# Tuning a minibinder against the UPF0179 protein MmarC7_0952

An isoleucine on one strand of the target offers a binder both a hydrophobic side chain to lean on and a backbone available for hydrogen bonding. The target is the UPF0179 protein MmarC7_0952 from Methanococcus maripaludis, and the design was an 83-residue helical minibinder. All structures and binding effects described here were computed, not measured.

Target sequence: MKKITLIGSELAKTGNEFIYLGPLEECEPCRFKRICHNNLDVGTRYKIVSVRSANHPCTVHENGVKVVEVMPAEFTIIIESKKALEGVTLTHVDVHCDRVCCENYLSCHPEGISGKYRVSSILPEKVECKKGNSLKKISIVPVQQ

Starting binder: SEWQKTLERMARKGESNATISSYLVGQIESGRVPADEVLVYVMKLSEYNYDDRLREVAKFMRFYLLVRNGDWDEARKALKQIN

Initially, the end of binder helix 3 met that isoleucine, Ile19, while helices 3 and 4 covered target Val100 and Cys101. Each candidate was made from the parent sequence, meaning the best design so far. Mutated residues always belong to the binder, and their contact partners to the target.

## 1. Tyr50Thr and Arg62Leu

Tyr50, in the loop after helix 3, lay against target Asn16 and Glu17. Arg62, on helix 4, touched Cys101 and Glu103 and hydrogen-bonded to the Cys101 backbone. Computed binding went down sharply. The binder shifted, Thr50 met Leu11, and Leu62 touched Cys101 without a hydrogen bond. Losing either the ring or that bond may have been responsible.

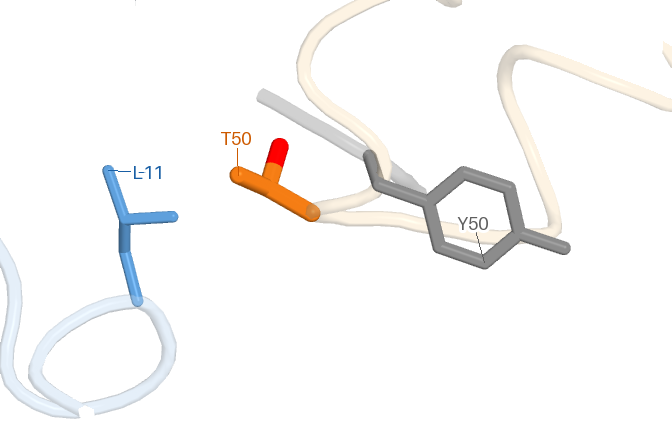
Tyr50Thr near target Leu11, with the old binder laid onto the new pose, the old side chain gray, the new one orange and the target blue. These views use one predicted model apiece and draw its polar contacts as dashes; the text goes by what most predictions agree on, which may be fewer bonds.

## 2. Leu39Met, Lys44His and Tyr48Ile

On helix 3, Leu39 covered target Val100 and Cys101, and Lys44 formed a salt bridge with Glu111. Loop residue Tyr48 touched Ile19 and Leu21 and hydrogen-bonded to Glu111. The calculation probably disfavored this candidate. Met39 retained only Val100, His44 hydrogen-bonded to Glu111, and Ile48 touched Leu21 and bonded backbone to backbone with Ile19. A looser hold on Glu111 is one plausible cause.

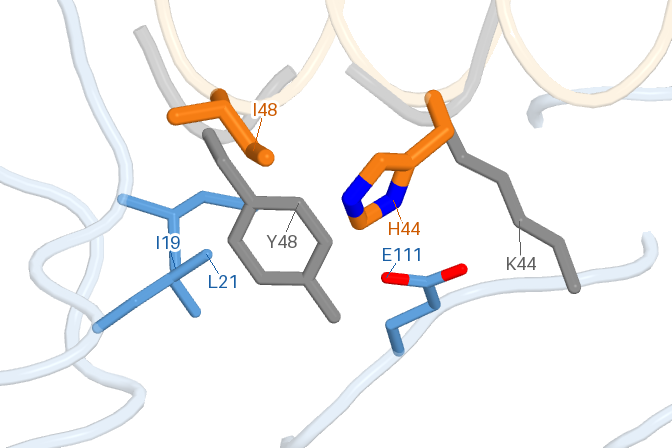
Tyr48Ile and Lys44His with target Ile19, Leu21 and Glu111.

## 3. Tyr50Met

This mutation replaced only the loop tyrosine lying against target Asn16 and Glu17. Computed binding probably went down, and the starting design remained the parent sequence. The pose moved and Met50 reached just Glu17, suggesting that a flexible chain seats this loop less well than a broad ring.

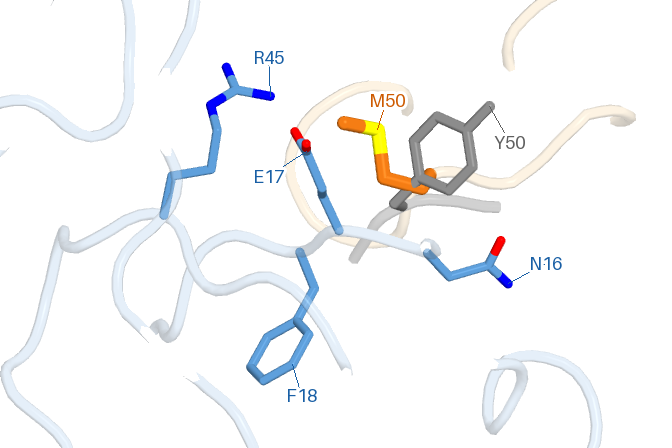
Tyr50Met with target Asn16, Glu17, Phe18 and Arg45.

## 4. Asp52Ser

Asp52, at the start of helix 4, formed a salt bridge with target Lys13. Serine was favored by the calculation and entered the parent sequence. Ser52 rested against Leu11. A small neutral residue may suit this hydrophobic neighbor, and the nearby acidic Glu10, better than a carboxylate does, even at the price of a salt bridge.

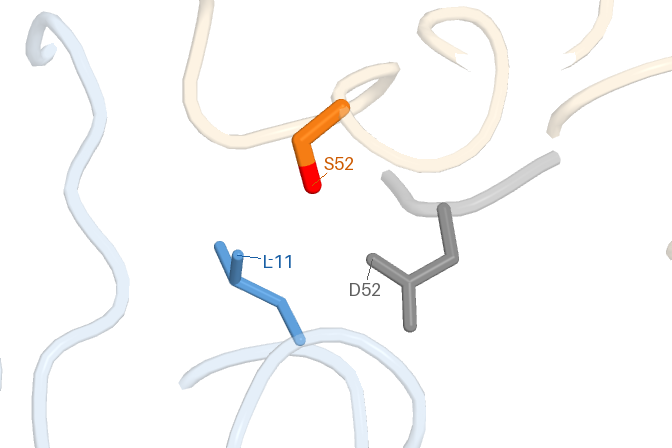
Asp52Ser beside target Leu11, with the old binder laid onto the new pose.

## 5. Leu65Val

Leu65, on helix 4, leaned on target Cys101. Shortening it was predicted to destabilize the complex, so leucine stayed. Val65 still reached Cys101, leaving no clear local explanation. Farther away, binder Glu47 lost its packing against Ile19 and binder Arg55 its hydrogen bond to the Glu17 backbone, which may have contributed.

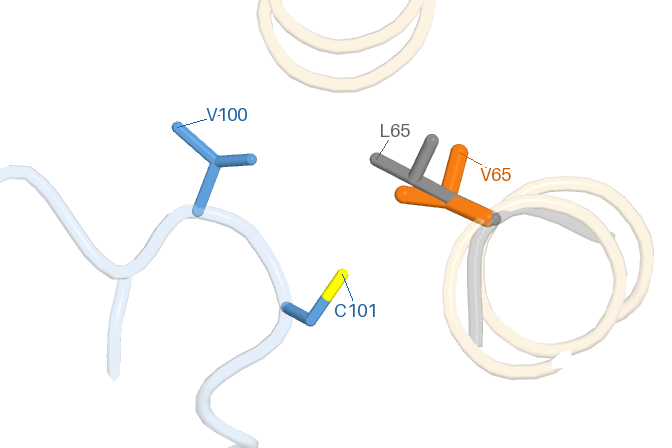
Leu65Val with target Val100 and Cys101.

## 6. Glu47Leu

Glu47, ending helix 3, bonded backbone to backbone with target Ile19, touched Ile19 and Leu106, and formed a salt bridge with Arg45. Computed binding was essentially unchanged, and the mutation was not kept. Leu47 preserved everything except the salt bridge. That charge pair may have been worth little, as is common when water competes for both partners.

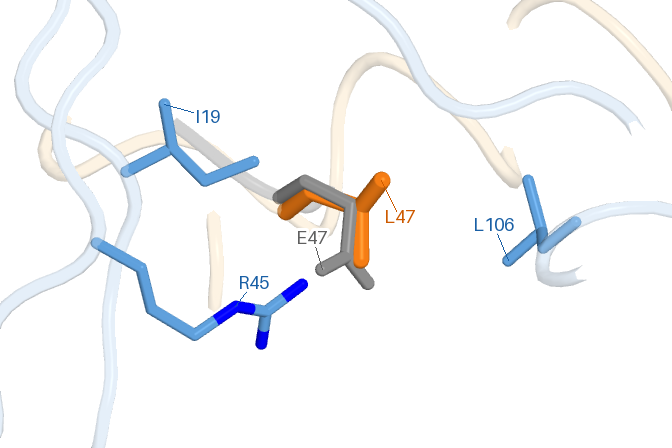
Glu47Leu with target Ile19, Arg45 and Leu106.

## 7. Glu47Leu and Asn49Gln

The same replacement of Glu47 came with a mutation of loop residue Asn49, which touched target Phe18 and Tyr20 and hydrogen-bonded to the backbones of Ile19 and Leu21. The pair was computed to be favorable, and both were carried forward.

Leu47 held on to Ile19. Gln49 kept the asparagine's contacts, adding packing against Leu21 and a hydrogen bond to the Gly22 backbone. Since Glu47Leu alone was neutral, the gain points to glutamine, whose extra methylene probably lets its amide reach farther along the target loop.

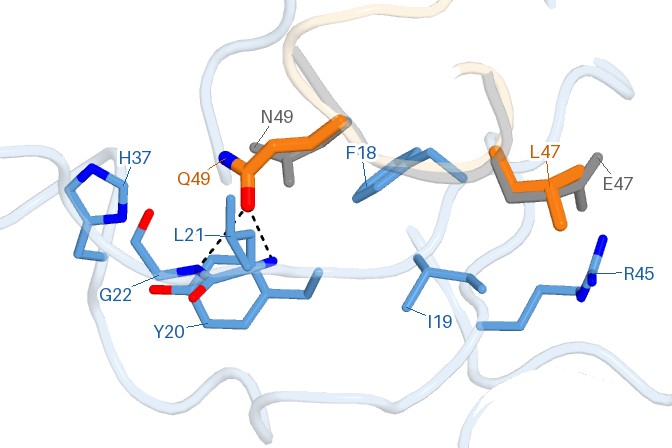
Asn49Gln and Glu47Leu with target Phe18 through Gly22, His37 and Arg45.

## 8. Val40Ala, Lys44Arg and Arg53His

On helix 3, Val40 contacted target Val100 and Tyr105, and Lys44 paired with Glu111. On helix 4, Arg53 paired with Glu10. The calculation disfavored the combination. Arg44 maintained its salt bridge, but Ala40 only grazed Val100 and His53 scarcely reached Glu10. Reduced hydrophobic packing and the missing charge pair could each have mattered.

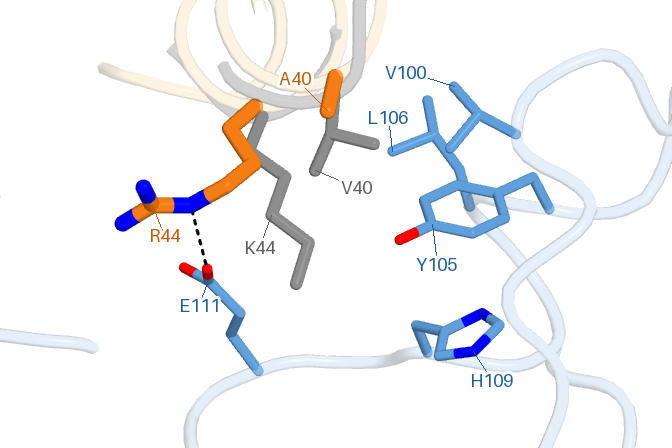
Lys44Arg and Val40Ala with target Val100, Tyr105, Leu106, His109 and Glu111.

## 9. Met43Leu and Gln49Glu

Met43, on helix 3, lay against target Tyr105 and Leu106, while Gln49 ran along Phe18 through Gly22. These mutations were predicted to destabilize the complex greatly. Leu43 made only glancing contacts, Glu49 lost the Gly22 bond and Leu21 packing, and binder Lys44 lost its salt bridge. Charged glutamate cannot donate side-chain hydrogen bonds as an amide can, a likely cost, though leucine may share the blame.

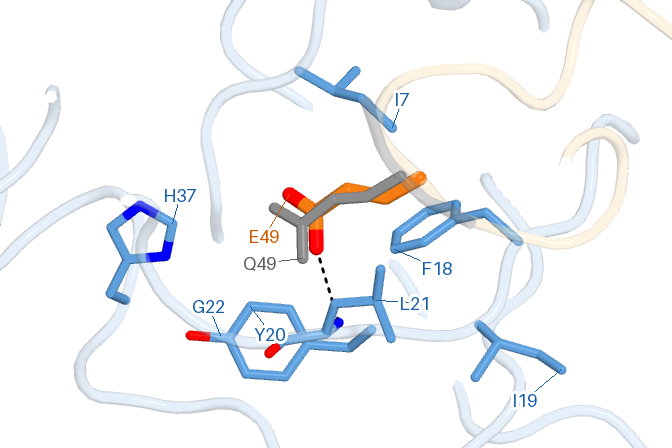
Gln49Glu with target Ile7, Phe18 through Gly22, and His37.

## 10. Arg12Trp, Leu47Tyr and Leu66Ile

Arg12, on helix 1, brushed target Leu24, Val60 and Glu62. Leu47 held Ile19, and Leu66, on helix 4, touched Cys101. Computed binding fell steeply. Yet Trp12 settled against Leu24 and Val60, Tyr47 added Leu106, and Ile66 retained Cys101. The bulky rings may have disturbed the fit elsewhere, since binder Met43 lost Leu106, Gln49 its Leu21 packing, and Arg53 its salt bridge.

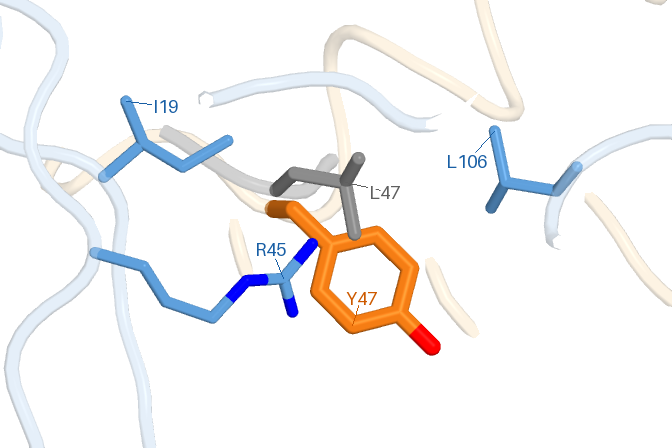
Leu47Tyr with target Ile19, Arg45 and Leu106.

## 11. Leu47Gln and Leu66Ala

These leucines rested on target Ile19 and Cys101, respectively. The calculation showed no real preference, so the parent sequence stood. Gln47 kept the Ile19 contacts and hydrogen-bonded to Arg45, and Ala66 still touched Cys101. Position 47 may tolerate several side chains because its bond to Ile19 uses the backbone, although gains and losses elsewhere could also have canceled.

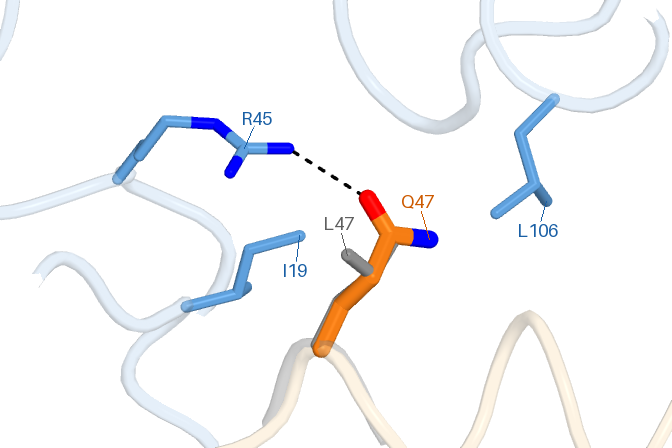
Leu47Gln with target Ile19, Arg45 and Leu106.

## 12. Gln49Glu and Tyr50His

Gln49 followed target Phe18 through Gly22. Tyr50 by now lay against Leu21, Gly22, Leu24 and Val60 and hydrogen-bonded to the Gly22 backbone. The candidate was computed to be unfavorable. Glu49 retained its hydrogen bonds here but lost packing against Leu21. His50 kept the Gly22 bond and added one to His61, but lost Val60. Placing a charge against the target backbone, or shrinking the ring, could explain the decline.

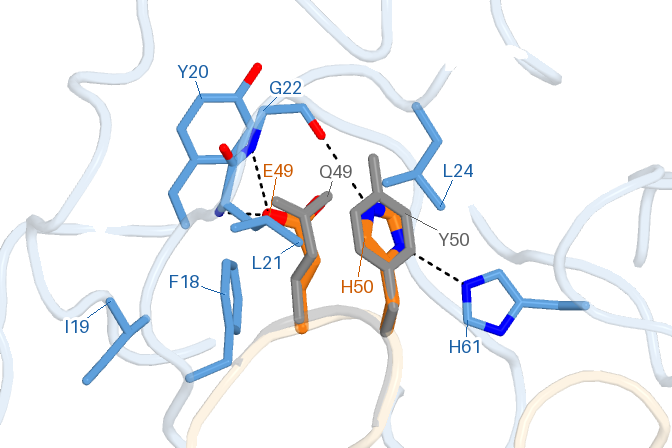
Gln49Glu and Tyr50His with target Phe18 through Gly22, Leu24 and His61.

## 13. Met43Arg, Ser52Glu and Leu65Val

Met43 contacted target Tyr105 and Leu106, Ser52 touched Leu11, and Leu65 touched Cys101. Computed binding went down. Arg43 hydrogen-bonded to the backbones of Val100, Cys102 and Glu103, and Val65 retained Cys101. However, Glu52 sat close to Glu10, which lost its salt bridge with binder Arg53. Repulsion would fit the earlier benefit of removing Asp52, although Leu65Val had also been disfavored alone.

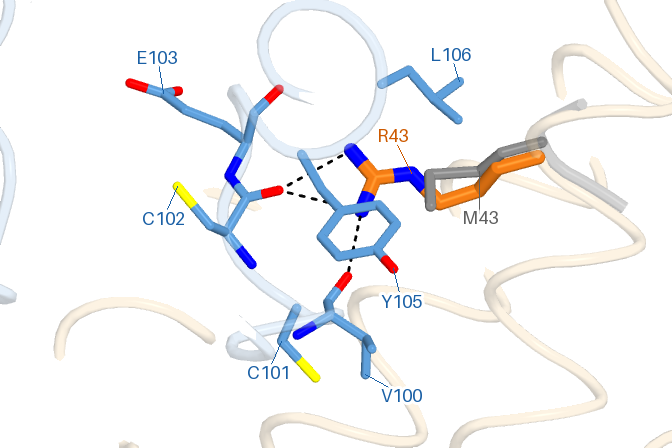
Met43Arg with target Val100 through Glu103, Tyr105 and Leu106.

## 14. Met43Gln, Asp51Tyr and Leu65Val

Met43 again started against target Tyr105 and Leu106, and Leu65 against Cys101, while loop residue Asp51 had no consistent partner. The mutations were predicted to stabilize the complex slightly, and all were kept. Gln43 touched Leu106, Tyr51 skimmed Leu21, and Val65 remained on Cys101. These contacts do not explain the gain. Removing a negative charge near an acidic site may have helped, but no single mutation can be credited.

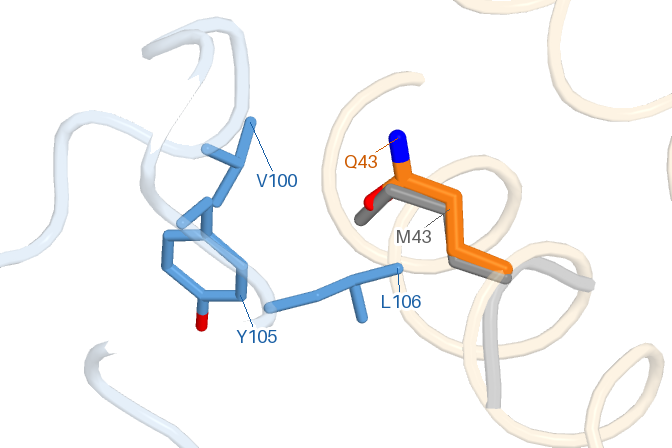
Met43Gln with target Val100, Tyr105 and Leu106.

## What this target wants from a binder

Candidate 14 was the best overall, with predicted binding far above that of the start and a confidently modeled interface. It carried Met43Gln, Glu47Leu, Asn49Gln, Asp51Tyr, Asp52Ser and Leu65Val.

Final binder: SEWQKTLERMARKGESNATISSYLVGQIESGRVPADEVLVYVQKLSLYQYYSRLREVAKFMRFYVLVRNGDWDEARKALKQIN

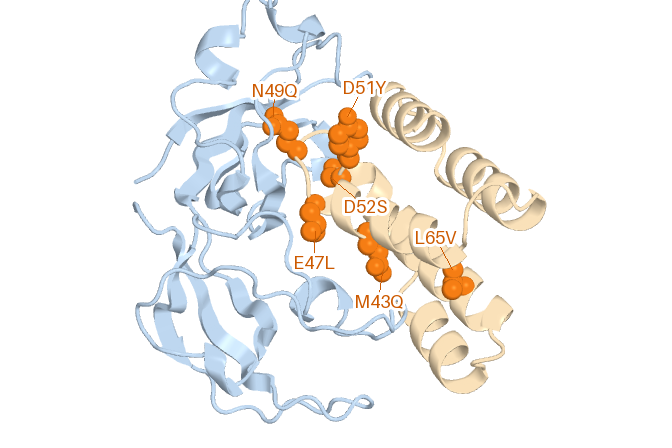
The final complex, with the target pale blue, the binder pale orange and side chains that differ from the start as orange spheres.

The predictions favor a binder whose positions 47 and 49 bond through their backbones to target Ile19. Glutamine is preferred at 49, where it reaches the Leu21 and Gly22 backbone, while 47 accepts glutamate, leucine or glutamine. Tyrosines at 48 and 50 appear worth keeping for their combined packing and hydrogen bonding, though that evidence is less certain.

Around this center, the calculations favor a small neutral residue at 52, beside target Leu11. They are also consistent with positive side chains at 44 and 53, facing Glu111 and Glu10, and hydrophobic ones at 39, 40, 65 and 66, covering Val100 and Cys101. They argue against acidic residues at 49 and 52, shortening 65 on its own, and possibly bulky rings at 12 and 47 together.